Client: Here are the two sequences.
Target, 3-dehydroquinate dehydratase: MSAKAKILLVNGPNLNLLGRREPGHYGHHTLDSIVQNMKNTANSADVELEHIQSNAEHELIDAIHSTDANFIIINPAAFTHTSVAIRDAILGVAIPFIEVHLSNVHAREPFRHHSYFSDKAVGVICGLGADGYQFALKSAINRLQGPSA
Starting binder, a nanobody: QVQLVESGGGLVQAGGSLRLSCAASGRTGWLSAMGWFRQAPGKEREFVAAINLRSGDTYYADSVKGRFTISRDNAKNTVYLQMNSLKPEDTAVYYCAALVRRSKDYKEETFDYWGQGTQVTVSS

Co-folded model of the target and the binder:
Amino acid sequence: MSAKAKILLVNGPNLNLLGRREPGHYGHHTLDSIVQNMKNTANSADVELEHIQSNAEHELIDAIHSTDANFIIINPAAFTHTSVAIRDAILGVAIPFIEVHLSNVHAREPFRHHSYFSDKAVGVICGLGADGYQFALKSAINRLQGPSA
Amino acid sequence: QVQLVESGGGLVQAGGSLRLSCAASGRTGWLSAMGWFRQAPGKEREFVAAINLRSGDTYYADSVKGRFTISRDNAKNTVYLQMNSLKPEDTAVYYCAALVRRSKDYKEETFDYWGQGTQVTVSS
């Protein structure tokens, strides 16, 4: 039996609170519900989705180092603006990735305007809330299908 | 799910060169690596070369280092094995192989898909 392709979804700090503390315009969905919907989408395309969320930088790094995934979708949260370590981990394993943010980081504080990930990402999706995860997933799945007709 | 078709085999004199091609079709976006193995009569299939399709990093068996070069054309989902300075010991059936999930080892058992093989014969 041939192995399936795998996508690793990486969520950075505080995203475990989504839908609990700030139930505003982006987050009536919990992170668990977003991830389950993404797993359903991936399963429909015969692709495995694996997920990690952590507030600890080293846990994200270790997951990236150990993954056998073919593609990464990452919402680095606050680590977007601080973590050369996670950036170097992704580049070191040479797995293509899409960077996702729930909010439009360009409409927020100046320190959120720069990313240690965007210059190497396949693409960046920001400001579209939970939908952004699904758009990234569909893009990753399409790229994993190979040449289309 | 993935099909591999080798070409480019044949008869060549010692010291000569051949270029093998392996075209992948199907769900080629799932592939993380492709490579070449060979099997001489009465011997076990042995690793020759591999390429990581994401990083471009290449790996070679000691017996072929400096003589063989693996390369890729991602636009055509094709990998090549350029074989130079061929020796009679290089005579074998050459198999293309492909790997879906990333692996630290390029052993025969880690590869998921195999081509039918192409004969390379090096005469003295």
Where do they meet?

Consultant: The target is an enzyme of the shikimate pathway. In the starting model, the nanobody lies across the target's N-terminal strand (A3, K4, K6), the loop from T67 to N70, the stretch from V93 to P96, and the helix carrying L144. Numbering is sequential along each chain, not an antibody scheme. Both the complexes and the binding outcomes we discuss are computed predictions; none of it is measured.

Client: Which binder residues make the contacts at the start?

Consultant: Mostly CDR3. R101 forms salt bridges with target E48 and D68, while its neighbour R102 bonds to the backbone of T67 and V93. V100 rests against A3, and Y113 meets S2. In CDR1, R27 pairs with D46, and W30 covers K4, A5, D46 and L144. In CDR2, R54 lies against P96. This design is our first baseline.

Client: Trial 1 is D112L, late in CDR3. Relative to the baseline, is the variant a tighter or a looser binder of the target?

Consultant: Looser, by prediction, so the baseline stays. D112 only grazes target A3, and the model of the leucine variant is too uncertain to read contacts from. My inference is that an oily side chain suits this spot less well than a polar one.

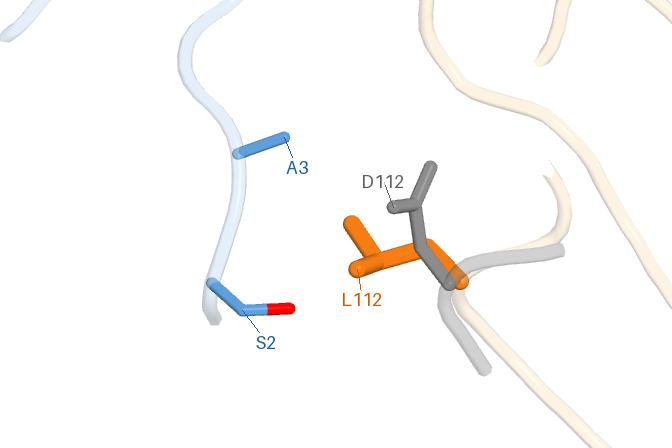
Close-up of D112L near target S2 and A3, with the old side chain gray, the new one orange and the target's residues blue. These views use one predicted model apiece and draw its polar contacts as dashes; the discussion ignores those that don't recur across predictions.

Client: Trial 2 is V100L, in the middle of CDR3. Is it an upgrade?

Consultant: Yes, a predicted upgrade, and L100 joins the baseline. V100 touches A3, and its backbone hydrogen-bonds to N70. L100 keeps both and reaches K4 as well. Nearby, W30 gains I7, V47 and N70 but gives up K4. The larger apolar side chain probably helps by covering more of the strand.

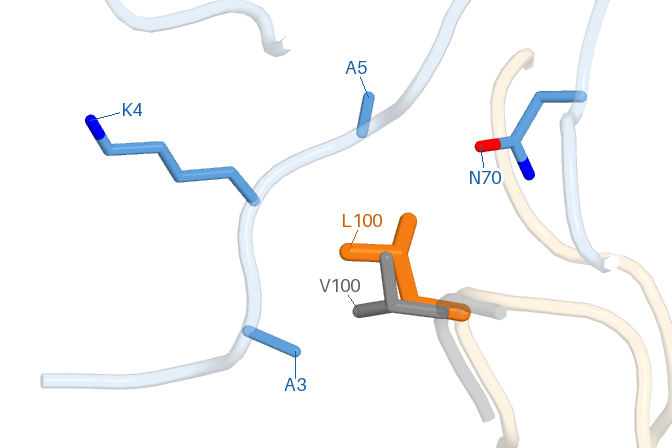
Close-up of V100L with target A3, K4, A5 and N70.

Client: Trial 3 is R101T, right next door. What's the verdict?

Consultant: Detrimental, with a large predicted loss; the baseline stays. R101 has salt bridges to target E48 and D68, a side-chain hydrogen bond to the backbone of K4, and contact with K6, despite the like charge there. The threonine model gives no dependable contacts. Threonine has no charge to offer the two acids, which likely explains the drop.

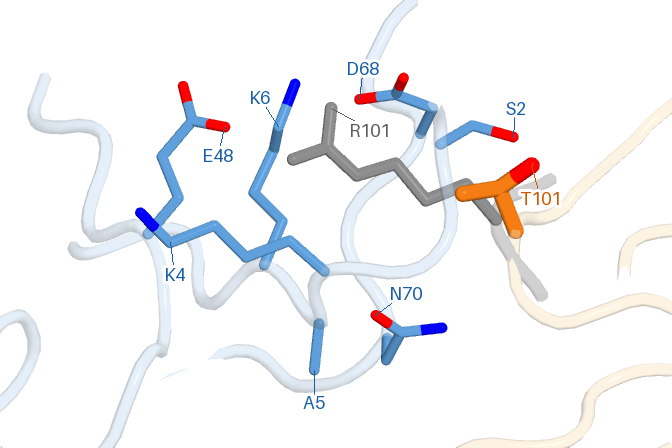
Close-up of R101T with target residues including K4, K6, E48 and D68.

Client: Trial 4 returns to position 112 with D112N. True or false: it would cost the binder some of its binding to the target.

Consultant: False; binding is predicted to be retained, about level with the baseline, which stays as it is. D112 lightly touches target S2 and A3, and N112 lightly touches A3 alone. The side chain stays small and polar, and its negative charge seems to matter little here.

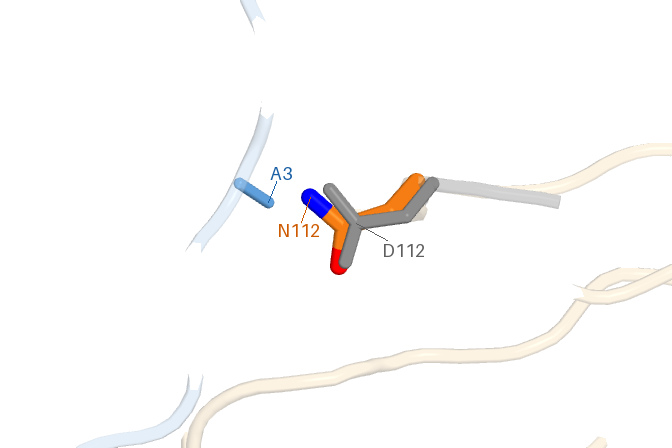
Close-up of D112N beside target A3.

Client: Trial 5 is L100I, at the position changed in trial 2. Kindly let me know what you would expect it to do to the strength of binding, if anything.

Consultant: Probably weaken it, according to the prediction, so L100 stays in the baseline. L100 covers target A3 and K4 and has its backbone bond to N70, whereas the isoleucine model is too unsure to show what replaces them. The two side chains match in size and polarity, so the contacts don't explain this result.

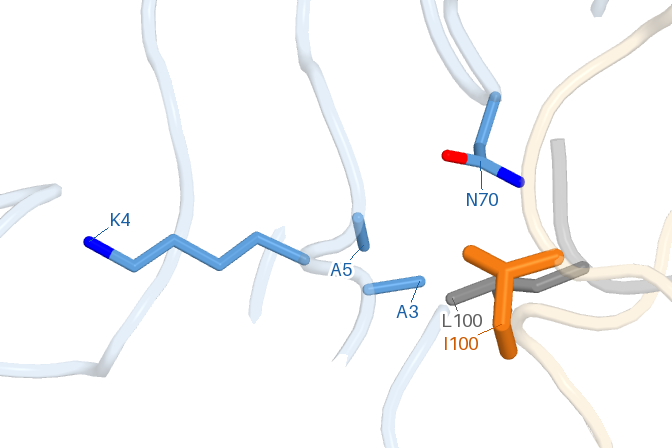
Close-up of L100I with target A3, K4, A5 and N70.

Client: Trial 6 combines four mutations: R54F in CDR2, and L99R, D112N and Y113W in CDR3. If you have time, could you check for me whether the set gives the target a stronger partner than the baseline?

Consultant: Yes, a stronger partner, by prediction, and all four carry forward. The clearest change is at 54: the arginine touches only target A94, while F54 covers N70, A94, I95 and P96. An aromatic ring plausibly suits that largely apolar patch better than a charge does. Position 99 has no steady contact either way, N112 brushes M1 and A3, and W113 loses the slight touch Y113 had on S2. L100 also picks up A5. D112N was neutral alone, but nothing separates the other three, so the credit stays shared.

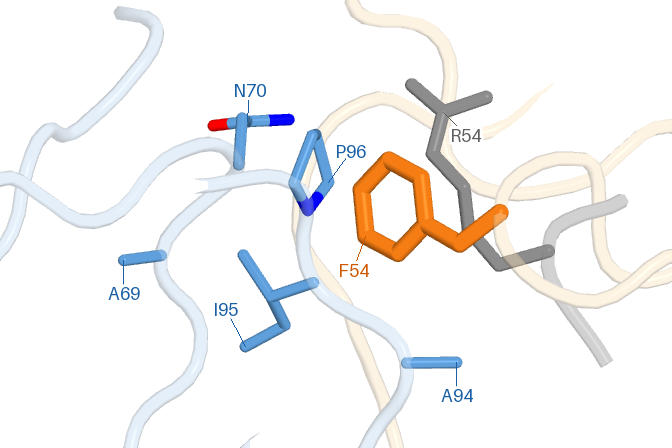
Close-up of R54F with target A69, N70, A94, I95 and P96.

Client: Trial 7 has three: W30M and S32N in CDR1, plus L100V, which restores the original valine. Relative to the baseline, is this variant a tighter or a looser binder of the target?

Consultant: Tighter, the prediction says, and all three join the baseline. On the face of it, contacts shrink. W30 spreads over target residues from A5 and V47 to L144, while M30 keeps just A5 and L144, plus backbone bonds to N70 and L144. V100 gives up K4, A5 and N70 as packing partners but holds A3 and its backbone bond to N70. N32, like S32, has no steady contact. Elsewhere in CDR1, R27 now rests on Q145, T28 bonds to the backbone of S148, and G29 pairs with G146. A smaller residue at 30 may let the loop settle there, though the three mutations can't be told apart.

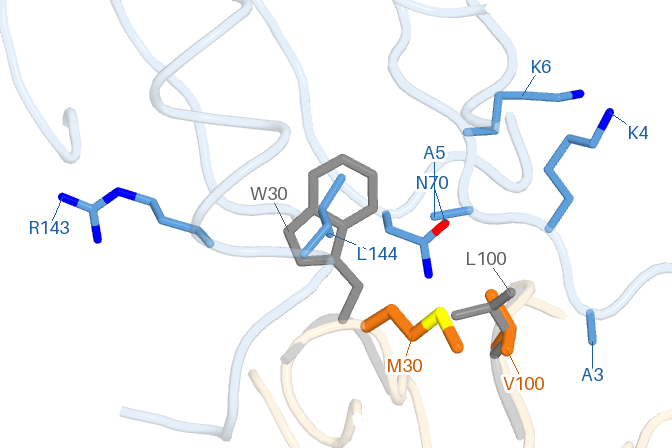
Close-up of W30M and L100V with target residues including A3, A5, N70 and L144.

Client: Trial 8 is D105T, further along CDR3. Is it an upgrade?

Consultant: No, more of a sidegrade in the prediction, and D105 stays. Neither the aspartate nor the threonine has a steady contact with the target. That fits a position where swapping a charge for a small polar group changes little.

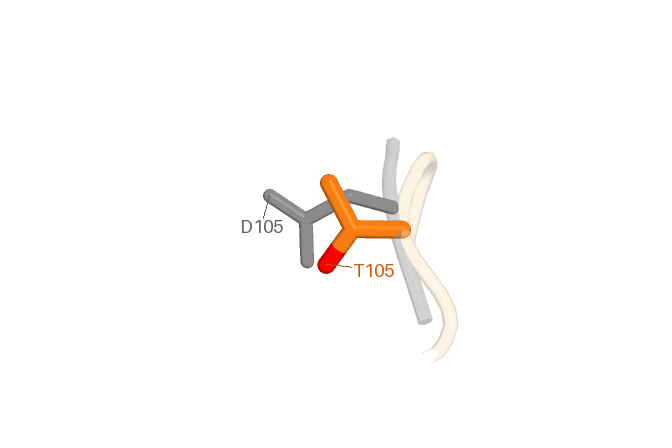
Close-up of D105T, with no target residue near enough to be drawn.

Client: Trial 9 is R101Y, so an aromatic at that arginine. What's the verdict?

Consultant: Detrimental, again by a wide predicted margin; the baseline keeps R101. The arginine still holds target E48, D68 and the K4 backbone, and the tyrosine model offers no trustworthy contacts in exchange. Tyrosine is large but neutral, so bulk probably can't stand in for the positive charge.

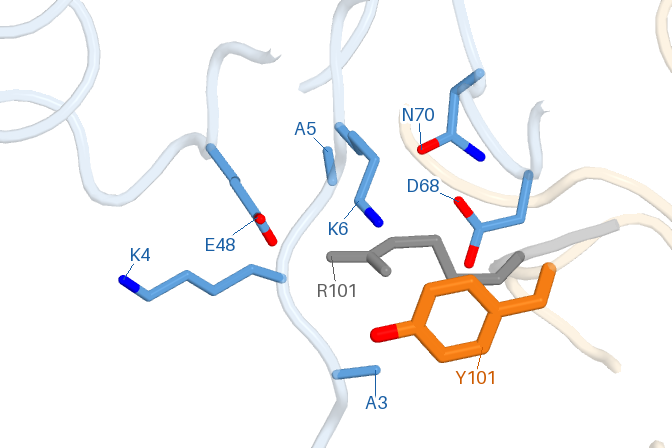
Close-up of R101Y with target residues including K4, K6, E48 and D68.

Client: Trial 10 puts R101Y together with T28I in CDR1 and F111L and N112T in CDR3. True or false: the set would cost the binder some of its binding to the target.

Consultant: True, binding is lost, and the predicted loss is large. None of the four is kept. R101Y alone already falls that far against this same baseline, so its missing charge is a likely contributor. T28 also has hydrogen bonds to target S148, and N112 has one to the backbone of S2 and sits against A3; F111 has no steady contact. With the variant's pose unreliable, the effects of T28I, F111L and N112T remain unknown.

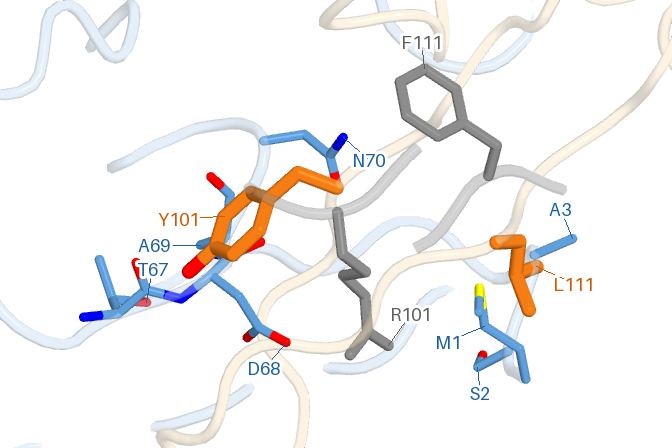
Close-up of R101Y and F111L laid onto the earlier design's pose, with target residues including M1, S2, D68 and N70.

Client: Trial 11 is N112W alone. Kindly let me know what you would expect it to do to the strength of binding, if anything.

Consultant: Probably weaken it, and the prediction makes the drop large, so N112 stays. The asparagine side chain hydrogen-bonds to the backbone of target S2 and touches A3. W112 covers M1 and A3 but loses the bond to S2. A big, mostly apolar side chain seems a poor trade for a small polar one here.

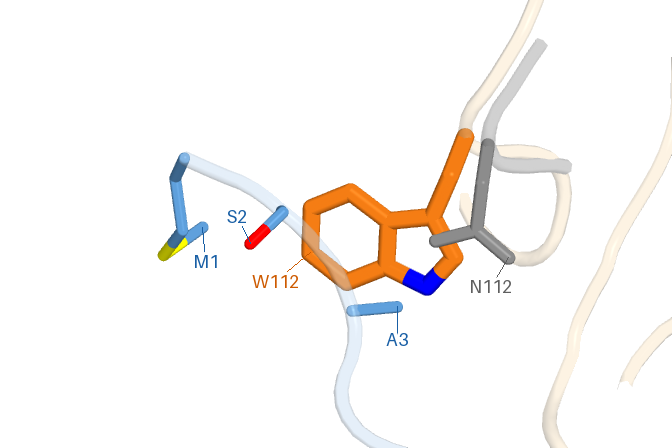
Close-up of N112W with target M1, S2 and A3.

Client: Trial 12 is T58A, at the far end of CDR2. If you have time, could you check for me whether it gives the target a stronger partner than the baseline?

Consultant: Yes, a stronger partner, by prediction, and A58 is carried forward. Neither residue touches the target steadily, so any effect is indirect. Elsewhere, N52 gains a bond to the backbone of target A94, and R102 gains a backbone pairing with D68. Against that, M30 loses A5 and V100 loses its backbone bond to N70. These mixed shifts don't really explain the gain.

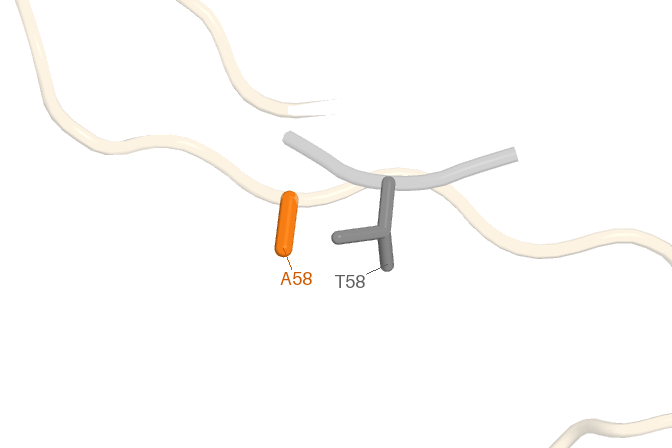
Close-up of T58A, with no target residue near enough to be drawn.

Client: Trial 13 is R101D. Relative to the baseline, is the variant a tighter or a looser binder of the target?

Consultant: Looser, by a large predicted margin; R101 stays. The arginine bridges target E48 and D68, bonds to the backbone of K4, and touches S2 and K6. The aspartate model shows nothing reliable. Reversing the charge would set an acid near two acids, so repulsion is a reasonable inference.

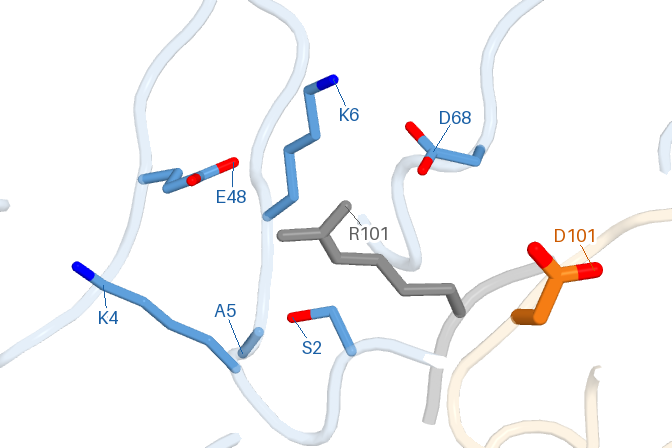
Close-up of R101D laid onto the earlier design's pose, with target residues including K4, K6, E48 and D68.

Client: Trial 14 is K107T, in CDR3. Is it an upgrade?

Consultant: No, more of a sidegrade; predicted binding is about the same, and K107 stays. Neither side chain has a steady contact with the target, so losing this positive charge likely matters little.

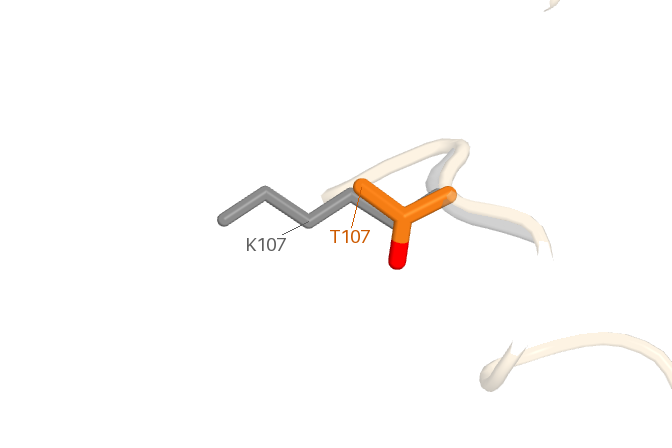
Close-up of K107T, with no target residue near enough to be drawn.

Client: Trial 15 is T28L, in CDR1. What's the verdict?

Consultant: Beneficial, by prediction, and L28 joins the baseline. T28 bonds through its side chain to the backbone of target S148. L28 gives that up, lies against P147 and S148, and pairs backbone to backbone with G146. N77 also loses its bond to S148. Apolar contact with the proline may outweigh the lost polar bonds.

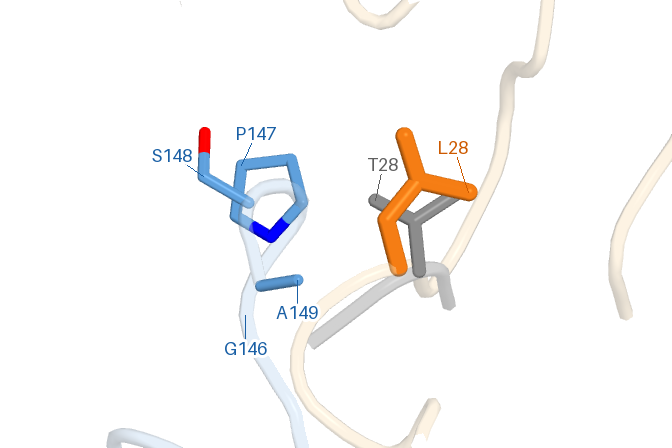
Close-up of T28L with target G146, P147, S148 and A149.

Client: So which design comes out best overall?

Consultant: The one from trial 15, predicted to bind far better than the start. It carries T28L, W30M, S32N, R54F, T58A, L99R, D112N and Y113W, with valine back at 100.
Final binder: QVQLVESGGGLVQAGGSLRLSCAASGRLGMLNAMGWFRQAPGKEREFVAAINLFSGDAYYADSVKGRFTISRDNAKNTVYLQMNSLKPEDTAVYYCAARVRRSKDYKEETFNWWGQGTQVTVSS

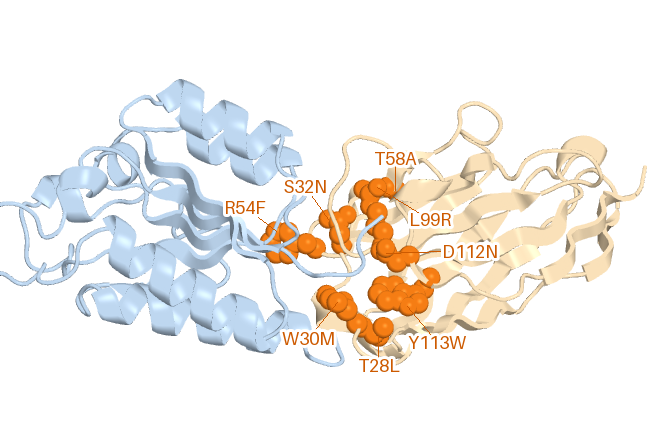
The whole final complex, with the target pale blue, the binder pale orange, and the side chains that differ from the start shown as orange spheres.

Client: What does this target want from a binder, then?

Consultant: Above all, the predictions favor a positive charge at 101, facing target E48 and D68. Threonine, tyrosine and aspartate all fall far behind there. R102 beside it keeps bonding around H65 to D68 in the final model, but no trial tests it.

At 112, they favor a small polar side chain near S2 and A3: aspartate and asparagine come out level, leucine is worse, and tryptophan is far worse. At 100, a modest apolar residue against A3 fits best. Leucine beats valine early on, valine returns within a winning set, and isoleucine loses for no clear reason.

Around A94 to P96, an aromatic at 54 looks well suited, and at 30 a methionine seems to serve better than a tryptophan, though both arrived in company. At 28, leucine against P147 is favored on its own evidence.

Positions without contacts are harder to judge: 105 and 107 tolerate change, yet T58A helps. So avoid giving up the charge at 101 or putting bulk at 112, and don't take more contact as proof of better binding. Whether any of these designs really binds is still unknown.